The target is an acylphosphatase-like domain-containing protein from Neoptera: MGVRELQLTSPLVSVEFEVFGYFEGAYFKRYCKEECNKLGVGGWVKTSARGTIIGKLEGPRTRVDQMISWLSYCGSPGSQIDQCRLYNHEYLRRPEFRSFSIRF

The starting design is a minibinder of 90 residues: MSDEKLEEAFKSAGIKRIPPRDFEFLYRLQKALKAGDAVVAAEKGDNYFAAFRLRDGRYVLIKYDKKKNTIIIKPRASEEEVEAVLELAQ

Predicted complex (target, then binder):
Amino acid sequence: MGVRELQLTSPLVSVEFEVFGYFEGAYFKRYCKEECNKLGVGGWVKTSARGTIIGKLEGPRTRVDQMISWLSYCGSPGSQIDQCRLYNHEYLRRPEFRSFSIRF
Amino acid sequence: MSDEKLEEAFKSAGIKRIPPRDFEFLYRLQKALKAGDAVVAAEKGDNYFAAFRLRDGRYVLIKYDKKKNTIIIKPRASEEEVEAVLELAQ
Repeated sequence: MGVRELQLTSPLVSVEFEVFGYFEGAYFKRYCKEECNKLGVGGWVKTSARGTIIGKLEGPRTRVDQMISWLSYCGSPGSQIDQCRLYNHEYLRRPEFRSFSIRF
Repeated sequence: MSDEKLEEAFKSAGIKRIPPRDFEFLYRLQKALKAGDAVVAAEKGDNYFAAFRLRDGRYVLIKYDKKKNTIIIKPRASEEEVEAVLELAQ
């Protein structure tokens, strides 16, 4: 038995998010997409009418957890995250997104 | 709230009991954030609260509303907010 056998695939999950803070000039959505691409997380992100960052993550649970850490704490350079809210966490049978996109 | 009161409550209410299984996500988040120090978890009604200290000394507060299936994460929790969680963790 090797380390690879202990790294079994995580269940597939999705979660919706809303991030409150200050994002002007920080390219938050662009960095979010880049992080999702690195981790193989699908979904989408946009700026809401009230200026928050909203979206959905889909992927292996461990990778989605890493994106949640990024959205709630790290963010893009120059951004300030005041709060991250997560909604509708679900386990999925199969993926609904092939990639991660910015919506307008 | 004094720094001595907060630190004393944090030490005495640290990892004293195994939190409910509903906190599994919170423990995974703690690991993903690479949080370094003690985690305090408390329950009030249908809400679960957790606070933990990051390596840079700031506090992250997590609130989970089980009925609404909603999680709120505040990366810059105020001293008052952290104190409230520590007081619940008896």

The site combines a target helix, which carries Arg61, Asp65, Ile68, Ser69, Ser72 and Tyr73, with a target strand running through Ile81 to Tyr87. The binder's fourth strand pairs with that strand, through backbone hydrogen bonds from binder Ile71 and Ile73 to target Leu86 and Cys84. The binder's second helix lies against the target helix, and binder Leu54, Asp56 and Arg58 gather around target Tyr73.

All structures and outcomes here are computational predictions, and none has been checked by experiment. Each step makes one swap in the template, the best binder so far, which is initially the starting design.

## Step 1: Pro75Glu

Pro75Glu is predicted to destabilize the complex severely. The proline sits in the loop after the binder's fourth strand, nestled against target Ser72, Tyr73 and Ile81. With glutamate, the binder cannot be placed reliably. A flexible, charged side chain is probably a poor substitute for a compact nonpolar ring here.

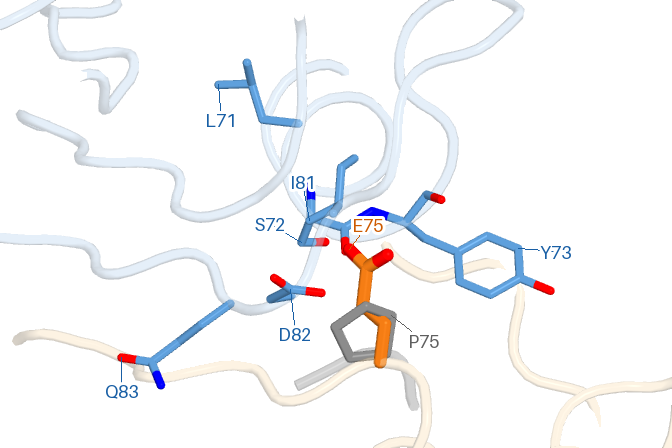
Pro75Glu laid onto the template's pose near target Ser72, Tyr73 and Ile81, with the old side chain gray, the new one orange and target residues blue. These views use one predicted model apiece and draw its polar contacts as dashes; the description keeps to bonds found in a majority of the models.

## Step 2: Asn69Glu

Asn69Glu leaves predicted binding essentially unchanged, and the template stays. This fourth-strand asparagine only grazes target Leu86 through His89, and glutamate is similarly peripheral. Binder Thr70 loses its contact with target Tyr87, and binder Arg76 its hydrogen bond to the target Ile81 backbone, without evident cost.

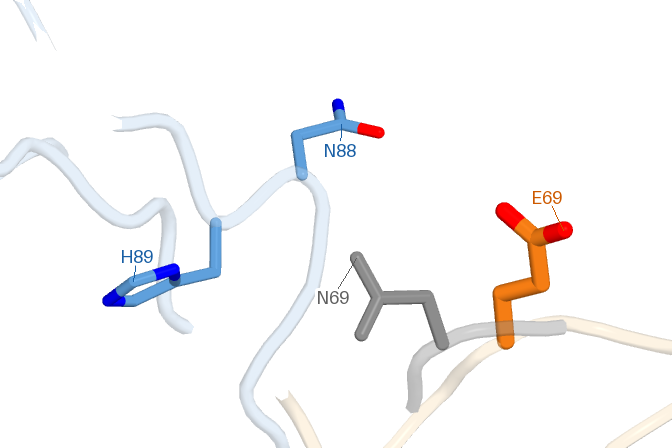
Asn69Glu beside target Asn88 and His89.

## Step 3: Pro75His

Pro75His gives a far poorer predicted binder. The proline's fit against target Ser72, Tyr73 and Ile81 gives way to an uncertain binding mode. Histidine is usually neutral, which suggests that the trouble at this position goes beyond charge.

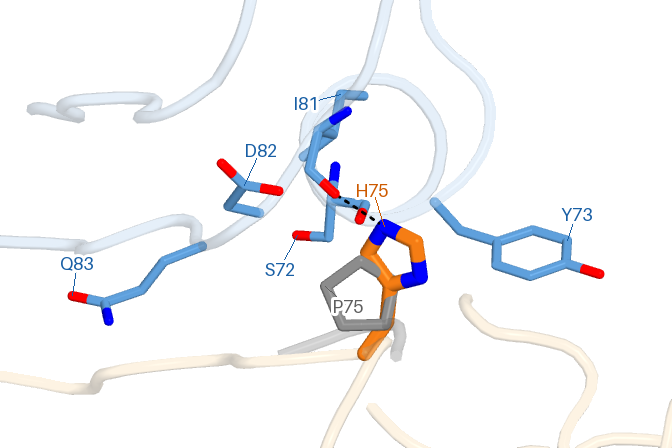
Pro75His with target Ser72, Tyr73 and Ile81.

## Step 4: Leu33Pro

With Leu33Pro, predicted stability is about the same, and the swap is not kept. Leucine in the second helix rests on target Ser69, whereas proline finds no lasting partner. The hydrogen bonds from binder Asp56 and Arg58 to target Tyr73 also disappear. Proline usually strains a helix, and the contacts do not explain this tolerance.

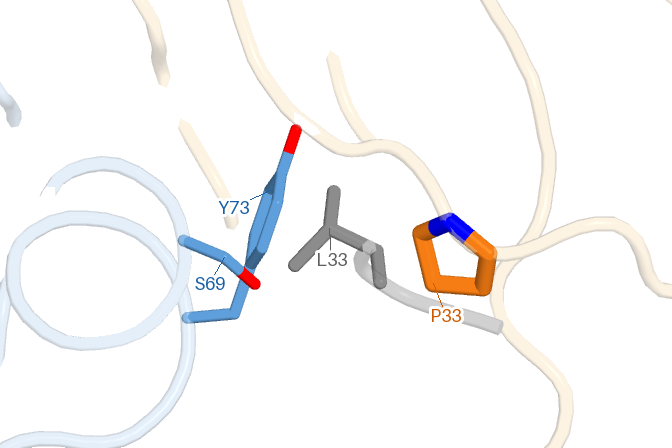
Leu33Pro near target Ser69 and Tyr73.

## Step 5: Leu29Arg

Leu29Arg is predicted to destabilize the complex. Leucine, in the second helix, only brushes target Ile68. Arginine instead lies against target Asp65 and forms a salt bridge with it, while binder Arg76 loses its hydrogen bond to target Ile81. The new ion pair may not repay the cost of bringing a long, charged side chain near a nonpolar patch.

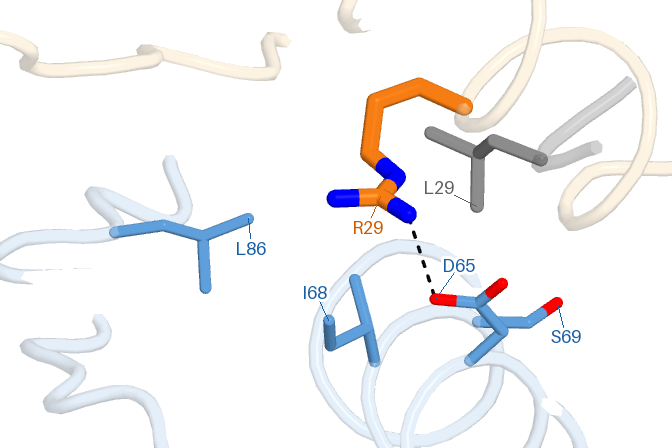
Leu29Arg among target Asp65, Ile68, Ser69 and Leu86.

## Step 6: Pro75Phe

A much poorer predicted binder results from Pro75Phe. Phenylalanine offers ample nonpolar surface for the proline's partners, target Tyr73 and Ile81, yet no dependable arrangement emerges. Since acidic, polar and hydrophobic replacements all fare alike, proline's small size or its restraint on the backbone is probably what matters.

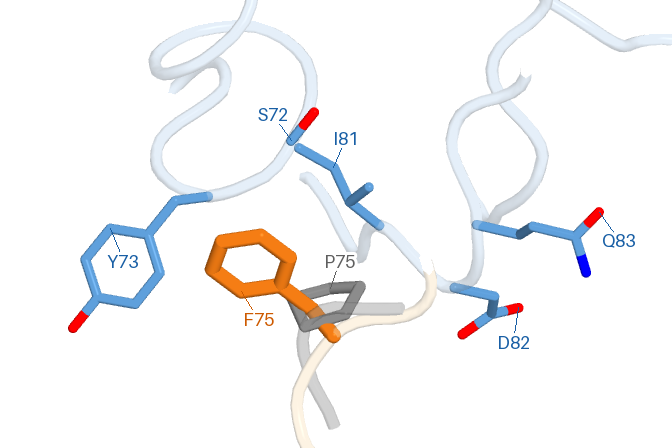
Pro75Phe with target Ser72, Tyr73 and Ile81.

## Step 7: Leu33Glu

Leu33Glu makes a poorer predicted binder. Glutamate turns the packing against target Ser69 into a hydrogen bond and reaches target Tyr73, but binder Asp56 and Arg58 let go of that tyrosine. Their hydrogen bonds also vanish with proline at no cost, so likelier causes are the added charge or the lost packing of Arg58.

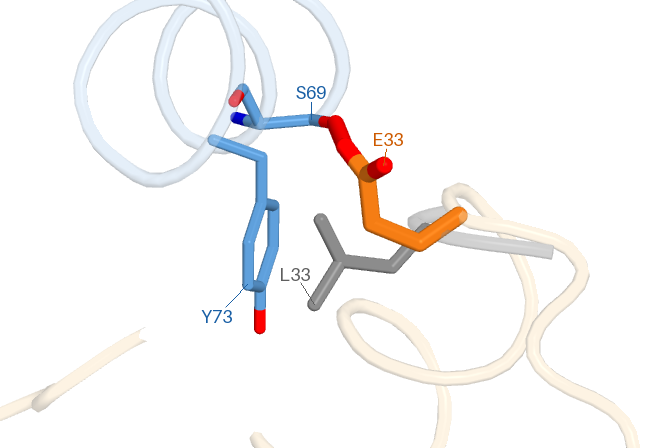
Leu33Glu beside target Ser69 and Tyr73.

## Step 8: Ile73Gly

Ile73Gly is predicted to destabilize the complex greatly. This fourth-strand isoleucine touches target Ser72 and pairs its backbone with target Cys84; the glycine variant has no trustworthy placement. Glycine can make the same backbone bonds in principle, but it removes the side chain and probably loosens the strand that presents them.

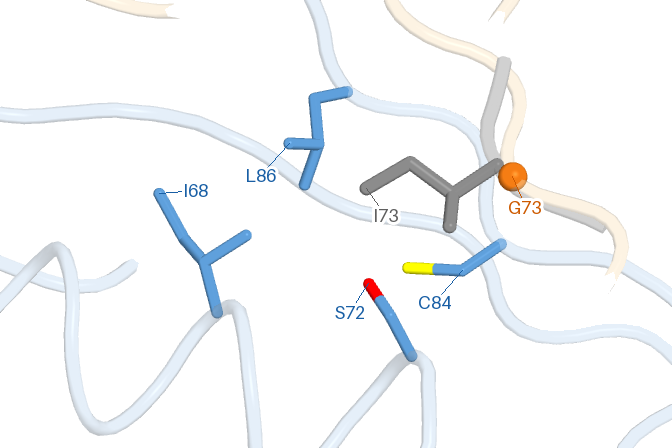
Ile73Gly with target Ile68, Ser72, Cys84 and Leu86.

## Step 9: Glu24Ile

Glu24Ile is neither a better nor a poorer predicted binder, so the starting design remains the template. Here the second-helix glutamate only skims target Arg61, and isoleucine makes no consistent contact. There seems to be little to lose, although binder Arg58 no longer packs against target Tyr73 and binder Arg76 releases target Ile81.

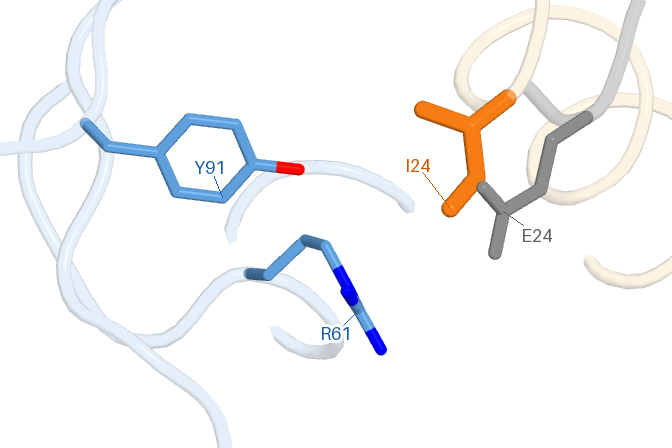
Glu24Ile near target Arg61 and Tyr91.

## Step 10: Leu29Val

Leu29Val is predicted to stabilize the complex, and it enters the template. Valine settles against target Ile68, which leucine hardly met, and binder Glu24 gains a hydrogen bond to target Tyr91. The shorter nonpolar side chain may let the helix seat more closely than leucine or arginine allows.

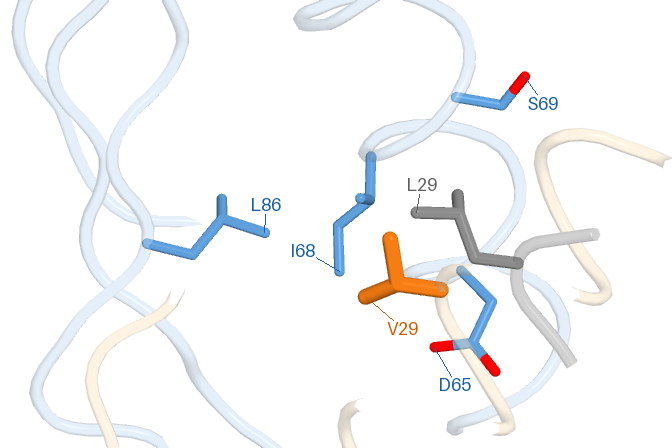
Leu29Val among target Asp65, Ile68, Ser69 and Leu86.

## Step 11: Lys74Arg

The swap Lys74Arg yields a poorer predicted binder. Lysine in the fourth strand lies along target Gln83, while arginine makes only glancing contact with target Asp82 and Gln83. The charge is unchanged, so the loss plausibly comes from shape and weaker packing.

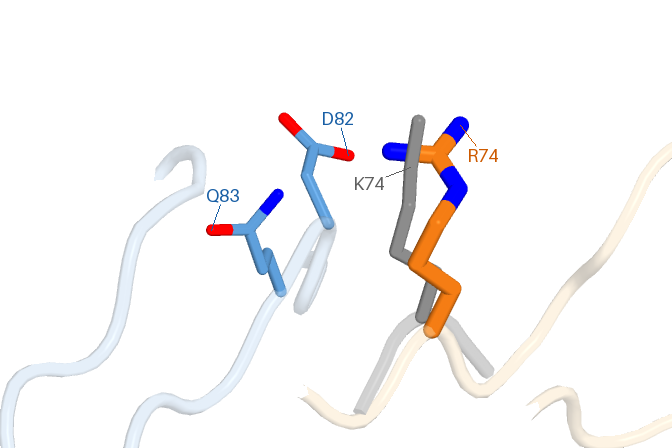
Lys74Arg beside target Asp82 and Gln83.

## Step 12: Glu24Val

Glu24Val is predicted to destabilize the complex. In the current template, glutamate forms a salt bridge with target Arg61 and a hydrogen bond with target Tyr91, and valine replaces neither. Compare step 9, where a similar swap is harmless: the glutamate appears to matter only once it is engaged.

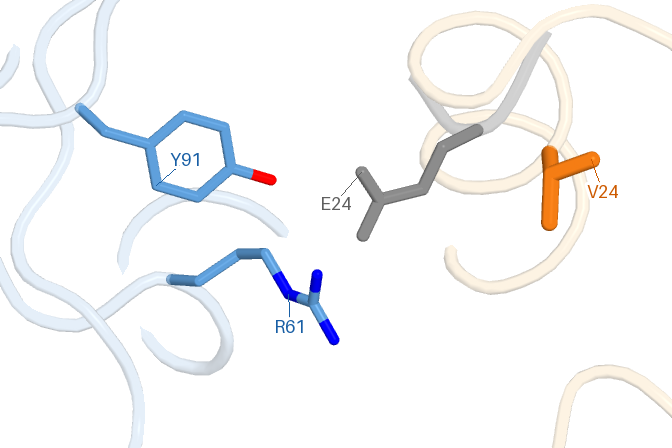
Glu24Val with target Arg61 and Tyr91.

## Step 13: Leu54Met

Leu54Met gives a better predicted binder and joins Val29 in the template. Old and new side chains alike reach from the second strand to target Tyr73, so the contacts alone do not explain the gain. Flexible, sulfur-containing methionine may fit the aromatic ring more closely.

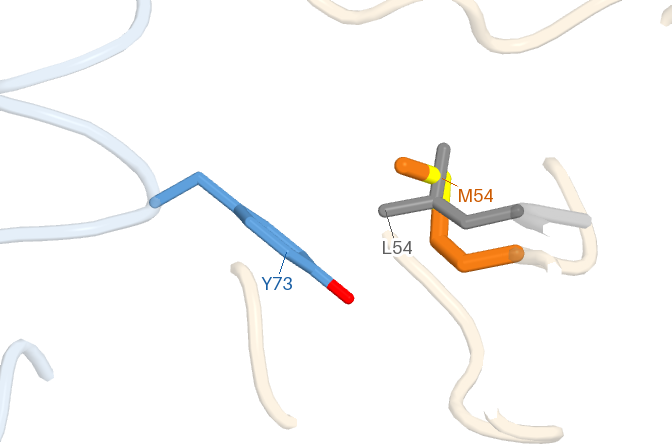
Leu54Met next to target Tyr73.

## Step 14: Glu24Asp

With Glu24Asp, the design is a poorer predicted binder. Aspartate keeps the hydrogen bond to target Tyr91 but loses the salt bridge to target Arg61. Being one methylene shorter, it probably cannot span the two partners, so negative charge alone seems insufficient.

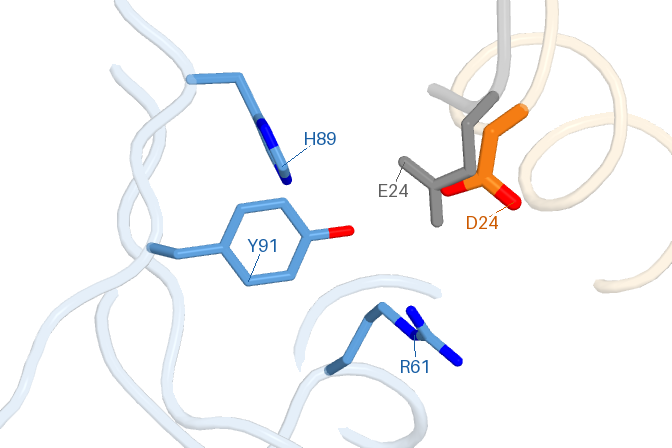
Glu24Asp near target Arg61, His89 and Tyr91.

## Step 15: Ala32Lys

Ala32Lys is predicted to destabilize the complex sharply. Alanine in the second helix sits against target Asp65, with its backbone hydrogen-bonded to target Ser69. Lysine merely brushes these residues and forms no salt bridge. Binder Phe25, Arg28 and Val29 also lose contacts, which suggests that the long side chain wedges the helices apart.

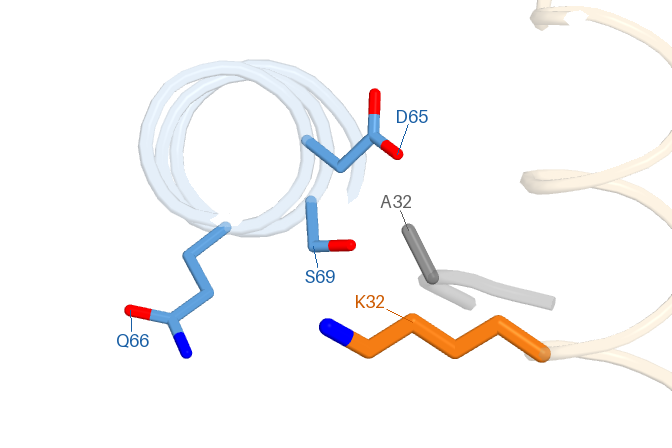
Ala32Lys with target Asp65, Gln66 and Ser69.

## Step 16: Thr70Glu

Thr70Glu is predicted to stabilize the complex and is carried forward with Val29 and Met54. Threonine in the fourth strand scarcely reaches target Leu86 and Tyr87. Glutamate lies against Tyr87 and forms a salt bridge with target Arg85. These gains apparently outweigh binder Phe25 losing contact with target Val15 and Ile68.

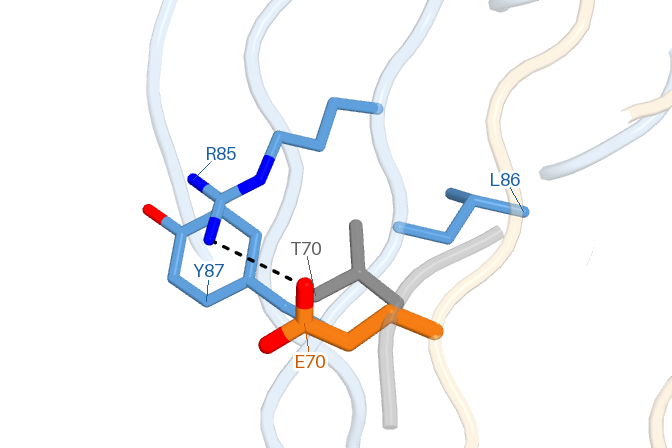
Thr70Glu beside target Arg85, Leu86 and Tyr87.

## Step 17: Phe25Leu

Phe25Leu makes no clear difference to predicted binding, and the template keeps phenylalanine. Its ring projects from the second helix onto target Leu86 and His89, while leucine retains only His89. Binder Val29 loses target Ile68, but binder Glu24 gains packing against target Tyr91, perhaps compensating.

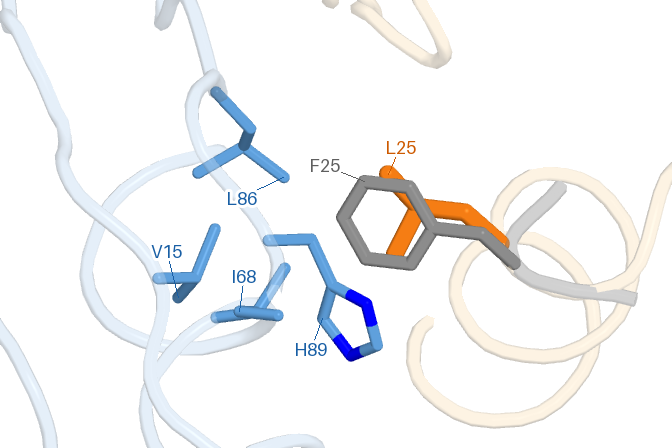
Phe25Leu among target Val15, Ile68, Leu86 and His89.

## Step 18: Arg28His

Arg28His produces a far poorer predicted binder. Despite lying near the like charge of target Arg61, this second-helix arginine forms a salt bridge with target Asp65 and a hydrogen bond with target His89. Histidine instead meets target Ile68 and Leu86. Binder Phe25 and Val29 lose their packing as binder Phe23, Glu24 and Tyr27 find new contacts, suggesting that the helix shifts without its polar anchor.

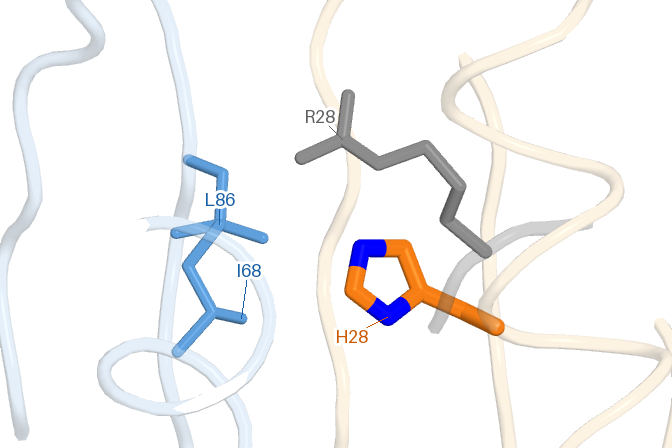
Arg28His near target Ile68 and Leu86, with the old binder laid onto the new pose.

## Step 19: Glu24Trp

Glu24Trp is predicted to destabilize the complex strongly. Tryptophan leans on target Arg61 but gives up the salt bridge and the hydrogen bond to target Tyr91. Binder Phe25 also loses target Leu86, and binder Arg28 its hydrogen bond to target His89. Disturbing these neighbours may be why it costs more than valine or aspartate.

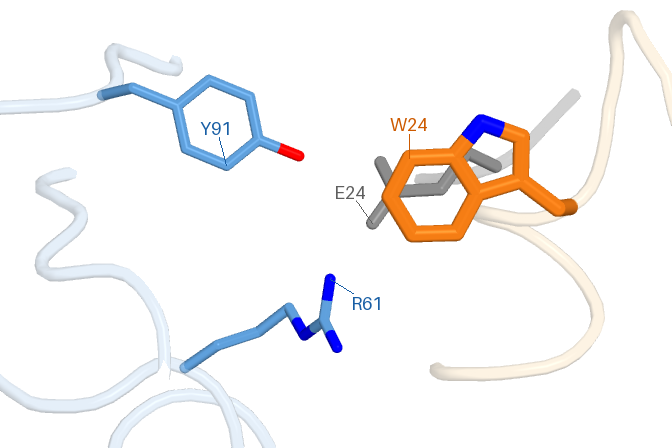
Glu24Trp with target Arg61 and Tyr91.

## What the target wants

The best design carries Leu29Val, Leu54Met and Thr70Glu. It is a far better predicted binder than the starting design, and its interface is modelled with confidence.

Its sequence is: MSDEKLEEAFKSAGIKRIPPRDFEFLYRVQKALKAGDAVVAAEKGDNYFAAFRMRDGRYVLIKYDKKKNEIIIKPRASEEEVEAVLELAQ

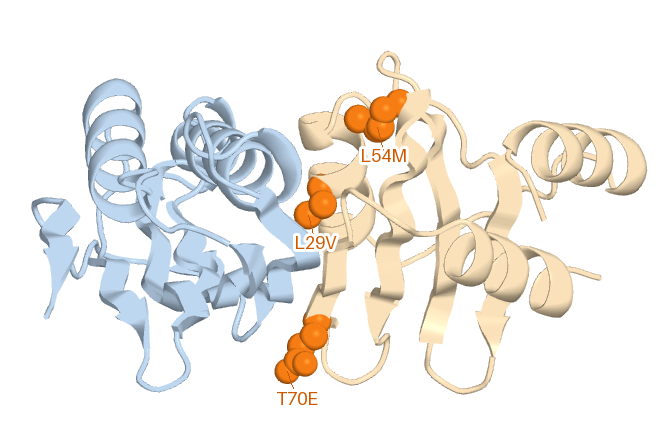
The final complex, with the target pale blue, the binder pale orange and the side chains changed by Leu29Val, Leu54Met and Thr70Glu as orange spheres.

Along the target strand, the predictions favor backbone pairing through binder Ile71 and Ile73, followed by proline at position 75. They also favor glutamate at binder position 70 to meet target Arg85, and lysine over arginine at 74 to lie along target Gln83.

On the binder's second helix, they favor compact nonpolar residues where the chains come close: valine at 29 against target Ile68, and alanine at 32. Charged residues need sufficient reach, with binder Glu24 spanning target Arg61 and Tyr91, and binder Arg28 spanning target Asp65 and His89. Against target Tyr73, methionine is preferred to leucine at binder position 54.

Binder positions 25, 33 and 69 each tolerate a swap without predicted gain. The changes to avoid are replacing Pro75, putting glycine at 73, placing long positive side chains at 29 or 32 or glutamate at 33, and giving up the salt bridges that Glu24 and Arg28 make in the final design.